Scientist: A leucine sits midway along one of the target's helices, with acidic residues to either side. The target is a type II toxin-antitoxin system RelE/ParE family toxin from Photobacterium leiognathi: MSNTVFYTKTFNNTVDERINHLSQWNDKNSVIDKILTLIGKFEDNVTANPTMYAISPELLDIGHSGVRVFKHDGFKVLYKYDDVDNTIHALLLISDKQDLVKSLIEHCLIYR

The binder is a nanobody, numbered sequentially, and starts as: EVQLVESGGGLVQAGGSLRLSCVASGIISKKSPLAWYRQPPGNERDWVATIYGRLTLYADSVKGRFTVSRDNAKNTLYLQMNSLEPEDTATYYCWDGKNKIWGQGTLVTVSS

Here is the predicted structure of the unmutated complex.
Amino acid sequence: MSNTVFYTKTFNNTVDERINHLSQWNDKNSVIDKILTLIGKFEDNVTANPTMYAISPELLDIGHSGVRVFKHDGFKVLYKYDDVDNTIHALLLISDKQDLVKSLIEHCLIYR
Amino acid sequence: EVQLVESGGGLVQAGGSLRLSCVASGIISKKSPLAWYRQPPGNERDWVATIYGRLTLYADSVKGRFTVSRDNAKNTLYLQMNSLEPEDTATYYCWDGKNKIWGQGTLVTVSS
Repeated sequence: MSNTVFYTKTFNNTVDERINHLSQWNDKNSVIDKILTLIGKFEDNVTANPTMYAISPELLDIGHSGVRVFKHDGFKVLYKYDDVDNTIHALLLISDKQDLVKSLIEHCLIYR
Repeated sequence: EVQLVESGGGLVQAGGSLRLSCVASGIISKKSPLAWYRQPPGNERDWVATIYGRLTLYADSVKGRFTVSRDNAKNTLYLQMNSLEPEDTATYYCWDGKNKIWGQGTLVTVSS
């Protein structure tokens, strides 16, 4: 009945990248707090309603079906939902300024 | 009302290993970010590692040497420290990011 969130290795890497990038301009503890707050909101929203966020037409156009985009506070979390086993896989965390397609290419378009 | 109590600190030779524990006396949410910080003698408290659910994050200075984990059944946060260096000498504190509380600290001394 409940949805479970899993974080891919690629997702962890993108979180590290965002923390390192933002820490150049900001206090590191504040950056970590902001990122973890974002991840918490992502979890709360997608576990309550996994299909609330639209499937990305950009990624569908390049052959990646079912990738949804959560947006909050200048960031995006790319995820997939499997309704057979009620699992959610967080794939990438990127800023609004980052290109969705370029980010997937940089971190592997085939992430299984 | 949650209290955090660290233990496992002590004197260890460079290259050695040590495991710290942080036991909570109250209910800690499975969604609370838990962290380790350290304060080297005469210096400010620095972030070491964070665990939030299955997500783990590490300061660059400890990546590959330290592992953070938690045992929800025992209400305990762990820090496994390997390949210790004299620069790791510090008082180590655990931190509950949801409740905004610190433990009292446990001293780790790494001799050369």

Colleague: The structures and outcomes all come from a prediction model, not from measurement, so real binding may differ.

Scientist: If Tyr52Val goes into the binder's CDR2, what happens to binding?

Colleague: Predicted binding increases greatly, making this the running best. Tyrosine lies against target Ile39, Gly40 and Glu43, hydrogen bonding to the glutamate; valine keeps just Ile39. Binder Lys31 trades its salt bridge with target Asp44 for a hydrogen bond to Thr47, and binder Arg54 reaches target Thr4. A smaller side chain may let the loops settle better against the target.

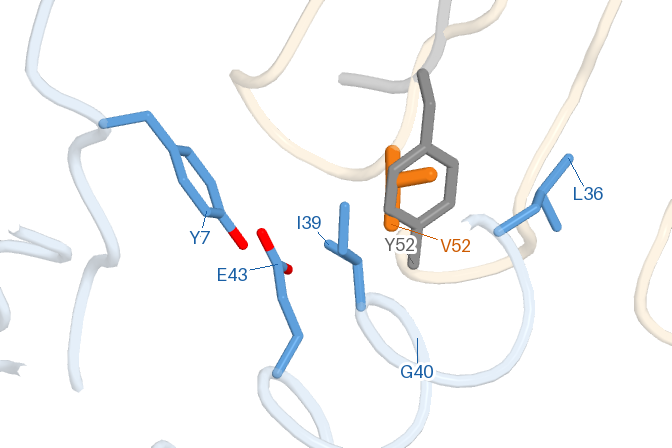
Tyr52Val beside target Ile39, Gly40 and Glu43, with the old side chain gray, the new one orange and target residues blue. The close-ups each come from a single predicted structure, whose polar contacts are dashed; the discussion ignores those that don't recur across predictions.

Scientist: True or false: the Leu57Asn variant binds less tightly than the running best.

Colleague: True, it is predicted to bind far less tightly. This CDR2 leucine rests on target Val15, and with asparagine the model finds no reliable placement for the binder. A polar amide is probably a poor partner for that hydrophobic spot.

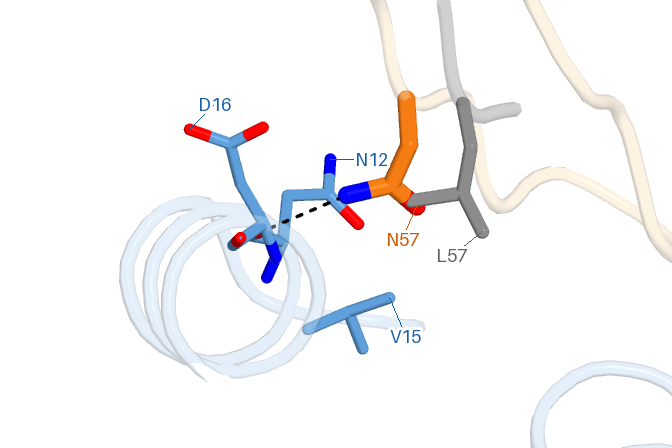
Leu57Asn near target Asn12, Val15 and Asp16.

Scientist: Would you expect Arg54Ser, also in CDR2, to loosen the hold?

Colleague: Yes, the modelled hold loosens. Arginine lies along Thr4 and Phe6 on a target strand. Serine instead hydrogen bonds to the backbone of target Tyr7, which apparently cannot replace the long side chain's packing.

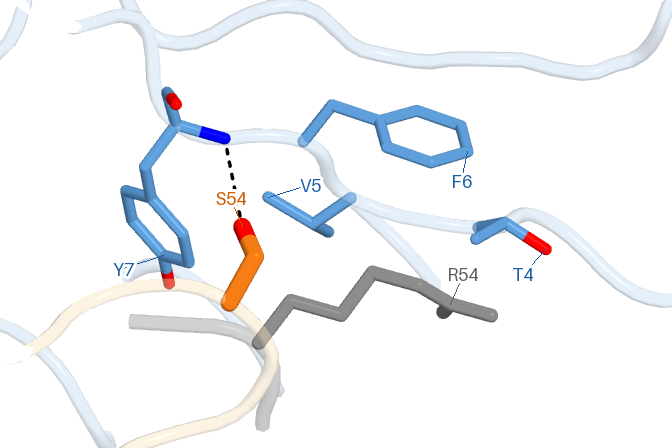
Arg54Ser beside target Thr4, Phe6 and Tyr7.

Scientist: Tell me whether Leu57Ala gains or loses affinity.

Colleague: It loses a great deal of predicted affinity. Again the complex has no dependable arrangement. Alanine is nonpolar but short, so covering target Val15 seems to take reach as well.

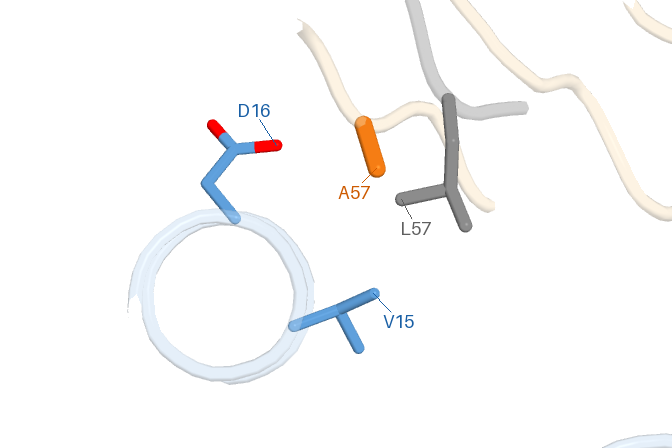
Leu57Ala near target Val15 and Asp16.

Scientist: Does Gly97Lys, in CDR3, raise, lower or preserve binding?

Colleague: It raises predicted binding and joins Val52 in the running best. Glycine has no lasting contact. Lysine forms a salt bridge with target Asp33, lies across Leu36 and Thr37, and hydrogen bonds to that threonine. Binder Lys100 gives up its own bridge to Asp33, so the benefit plausibly comes from pairing the charge while also covering the helix.

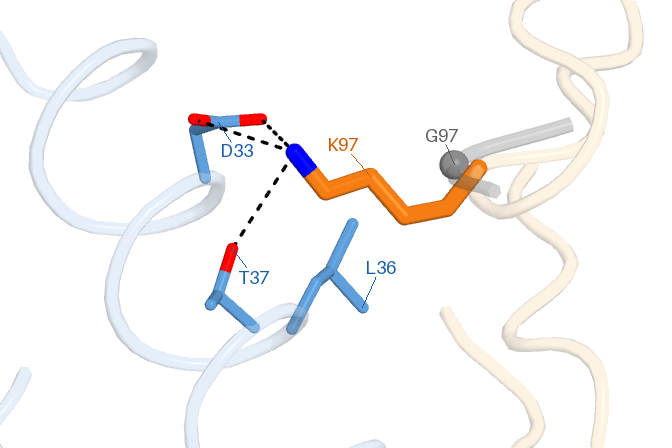
Gly97Lys beside target Asp33, Leu36 and Thr37.

Scientist: What happens to binding with Gly53Ile in CDR2?

Colleague: Computed binding falls sharply. Glycine only grazes target Glu43, whereas isoleucine presses against it. Binder Thr56 loses its backbone hydrogen bond to target Asn12, and binder Lys98 its salt bridge to target Asp44, suggesting that the added bulk shifts the binder.

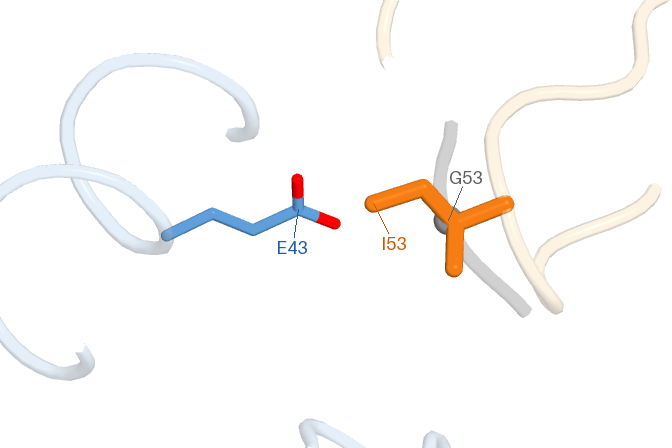
Gly53Ile beside target Glu43.

Scientist: True or false: Leu55Met, in the same loop, weakens binding.

Colleague: True, and by a wide margin in the prediction. Both side chains touch target Tyr7, Phe11 and Ile39, but binder Thr56 loses its backbone bond to target Asn12. This largely hydrophobic patch may need leucine's particular shape.

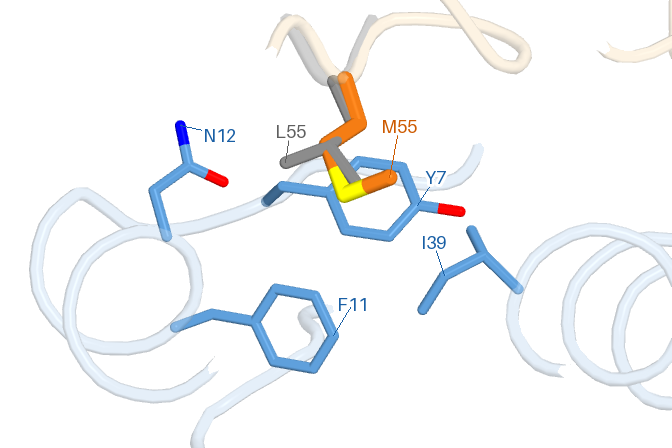
Leu55Met among target Tyr7, Phe11, Asn12 and Ile39.

Scientist: Would Lys98Ile, in CDR3, loosen the hold?

Colleague: Yes, it is expected to loosen. Lysine pairs with target Asp44, while isoleucine, with no charge to offer, finds no stable partner. The lost salt bridge is the likely cost.

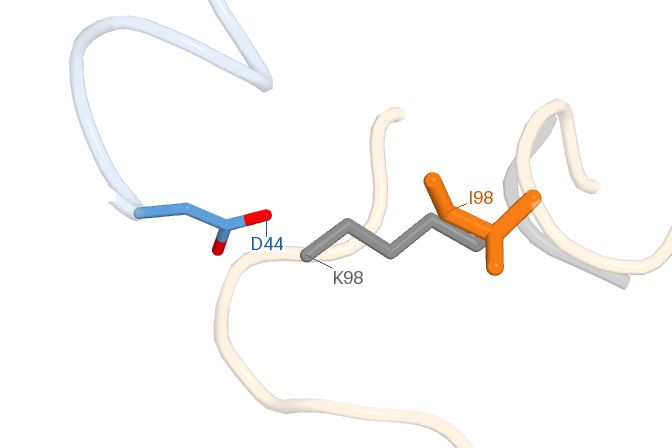
Lys98Ile near target Asp44.

Scientist: Does the Arg54Tyr variant gain or lose affinity?

Colleague: It loses affinity in the model. Tyrosine touches target Thr4 and Phe6 just as arginine does, so the contacts leave the drop unexplained.

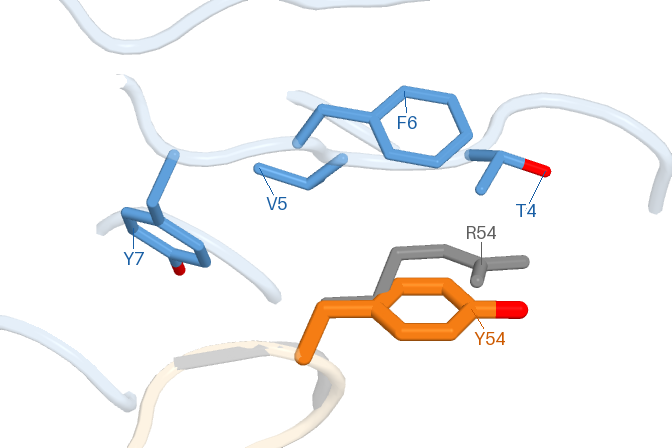
Arg54Tyr beside target Thr4 and Phe6.

Scientist: Indicate whether Gly53Arg raises, lowers or preserves binding.

Colleague: It lowers predicted binding substantially. Arginine turns glycine's glancing contact with target Glu43 into packing and a salt bridge. Even a complementary charge seems unable to make up for putting a large side chain here.

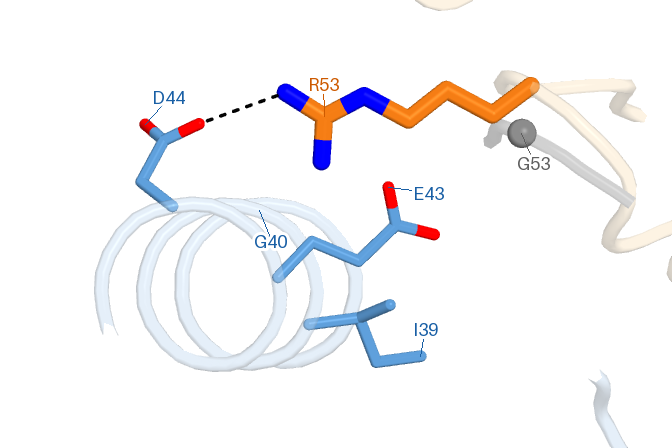
Gly53Arg near target Ile39, Gly40, Glu43 and Asp44.

Scientist: Suppose Arg54Ser comes in again, now with Lys97 in the binder. What happens?

Colleague: Predicted binding decreases. Serine again exchanges packing on target Thr4 and Phe6 for a bond to the Tyr7 backbone. Binder Leu55 picks up target Asn12, but binder Pro33 comes off target Leu36. Arginine appears to suit this strand in either setting.

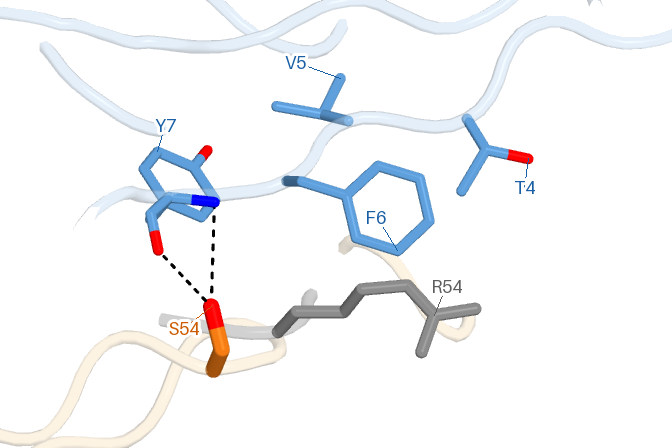
Arg54Ser next to target Thr4, Val5, Phe6 and Tyr7.

Scientist: True or false: Pro33Phe, in CDR1, binds less tightly than the running best.

Colleague: True, much less tightly, by the prediction. Proline sits against target Leu36, and phenylalanine extends that contact to Gly40. Meanwhile binder Val52 leaves target Ile39 and binder Lys98 leaves target Asp44. The ring may wedge the surfaces apart.

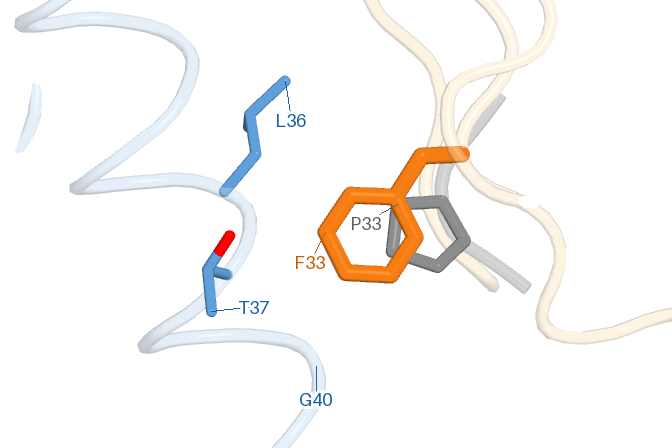
Pro33Phe beside target Leu36, Thr37 and Gly40.

Scientist: Would you expect Val52Tyr to loosen the hold?

Colleague: Yes, the computed hold loosens greatly. Valine here touches target Ile39 and Glu43, while the restored tyrosine touches Ile39 and Gly40. Binder Lys97 gains packing with target Asp33 but loses it with Thr37. The backbone bond from binder Arg45 to target Asn29 goes, as does the bridge from binder Lys98 to target Asp44. Bulk here seems to disturb even distant contacts.

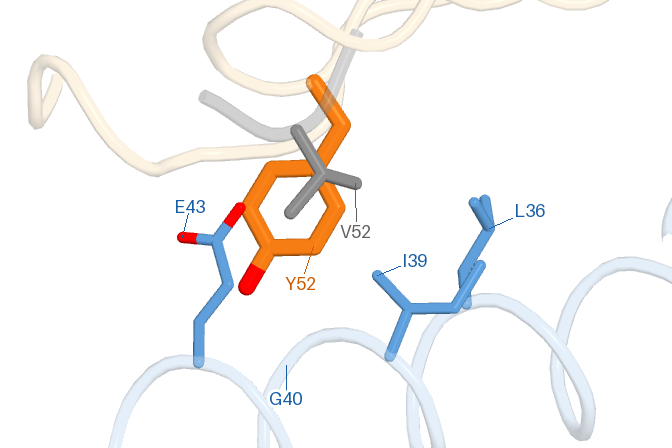
Val52Tyr beside target Leu36, Ile39, Gly40 and Glu43.

Scientist: Does Gly53Ala gain or lose affinity?

Colleague: It loses predicted affinity, though less than isoleucine or arginine does. Like glycine, alanine only brushes target Glu43. Perhaps space is very tight, or the loop needs a backbone conformation that glycine adopts most easily.

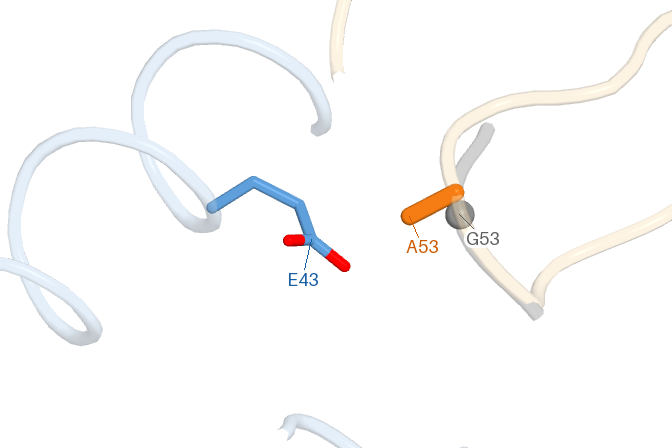
Gly53Ala beside target Glu43.

Scientist: Does Thr50Ala, in CDR2, raise, lower or preserve binding?

Colleague: It raises modelled binding, so the running best now carries Ala50, Val52 and Lys97. Both residues touch target Leu36, so the contacts give no clear reason. A small side chain without a hydroxyl may simply sit more comfortably against leucine.

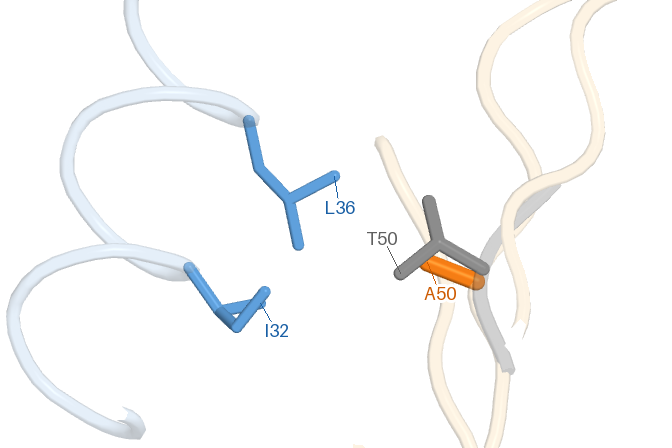
Thr50Ala near target Ile32 and Leu36.

Scientist: And what does Leu55Ile do to binding?

Colleague: Binding is predicted to decrease. Isoleucine keeps all of leucine's partners, target Tyr7, Phe11, Asn12 and Ile39. It branches closer to the backbone, so, as with methionine, I suspect a poorer fit of shape.

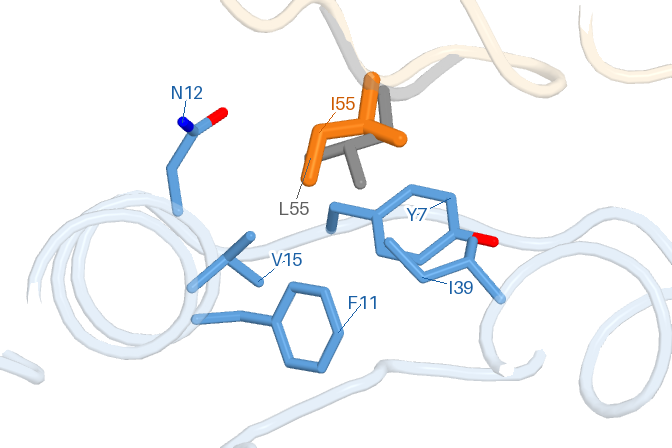
Leu55Ile among target Tyr7, Phe11, Asn12, Val15 and Ile39.

Scientist: True or false: the Leu57Gly variant binds less tightly.

Colleague: True, predicted binding is weaker. Glycine leaves target Val15 uncovered, and binder Ala50 and Lys97 both slip off target Leu36. The leucine probably steadies the wider interface. Why this costs less than asparagine or alanine is unclear, though the running best has changed in between.

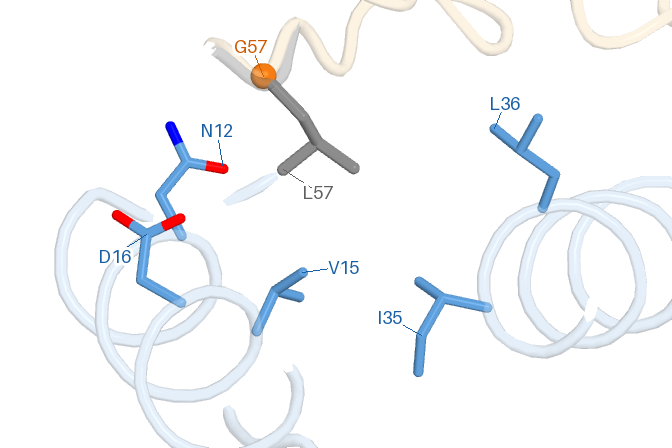
Leu57Gly near target Val15, Asp16, Ile35 and Leu36.

Scientist: Would Thr56Gln, in CDR2, loosen the hold?

Colleague: No, the expected hold is about the same, and the running best keeps threonine. Either residue hydrogen bonds to target Asn12 through its own backbone, which may be why the side chain makes little difference.

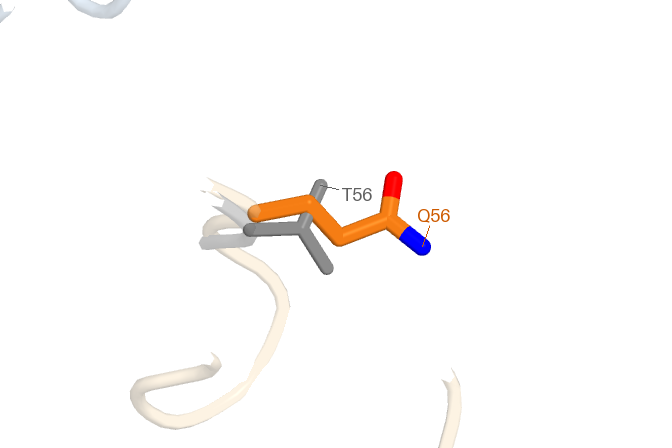
Thr56Gln, with no target residue close enough to be drawn.

Scientist: Tell me whether Val52Arg gains or loses affinity.

Colleague: It loses heavily in predicted affinity. Arginine gives up valine's contact with target Ile39, lies against Gly40 and Glu43, and bridges to both Glu43 and Asp44. But binder Lys31 loses target Thr47, and binder Lys98 loses target Asp44. Like tyrosine, it seems too large, and it may compete with Lys98 for the aspartate.

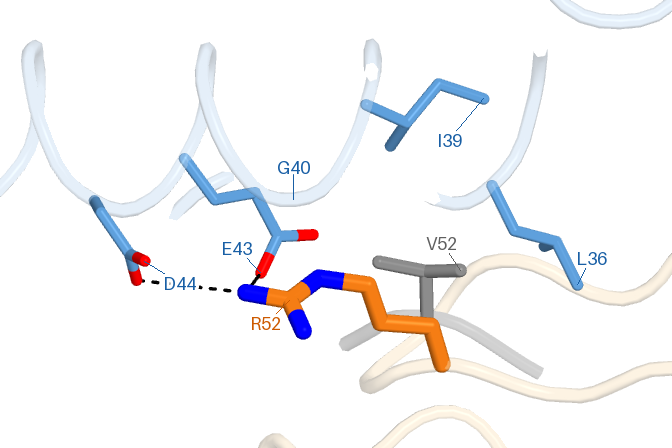
Val52Arg near target Ile39, Gly40, Glu43 and Asp44.

Scientist: Which design is best overall?

Colleague: The one combining Thr50Ala, Tyr52Val and Gly97Lys, which has a confidently modelled interface and is predicted to bind far better than the start: EVQLVESGGGLVQAGGSLRLSCVASGIISKKSPLAWYRQPPGNERDWVAAIVGRLTLYADSVKGRFTVSRDNAKNTLYLQMNSLEPEDTATYYCWDKKNKIWGQGTLVTVSS

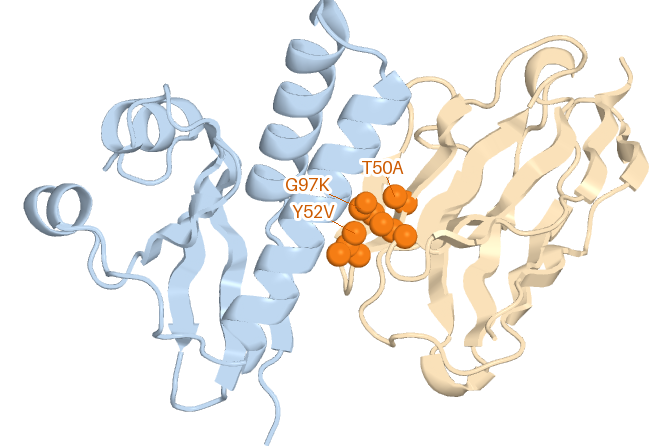
The whole final complex, with the target pale blue, the binder pale orange and the side chains that differ from the start as orange spheres.

Scientist: So what does this target want from a binder?

Colleague: The predictions favor compact, nonpolar side chains against the target's helix: binder Pro33 and Ala50 on Leu36, and binder Val52 on Ile39, with glycine kept at binder position 53. They favor leucine at both 55 and 57, the first against target Tyr7, Phe11, Asn12 and Ile39, the second against target Val15. Binder Arg54 suits target Phe6, while position 56 contributes its backbone and accepts threonine or glutamine.

Around that core, they favor binder Lys97 and Lys98 paired with target Asp33 and Asp44. Other contacts persist without being tested by mutation: binder Lys31 with target Thr47, and, from the framework, binder Lys63 with target Asp16, binder Trp47 with target Lys28, Asn29 and Ile32, and the binder Arg45 backbone with target Asn29.

They disfavor shortening or reshaping the two leucines, removing the charge at binder position 98, and adding bulk at binder positions 33, 52 or 53, even when the larger side chain brings a new salt bridge.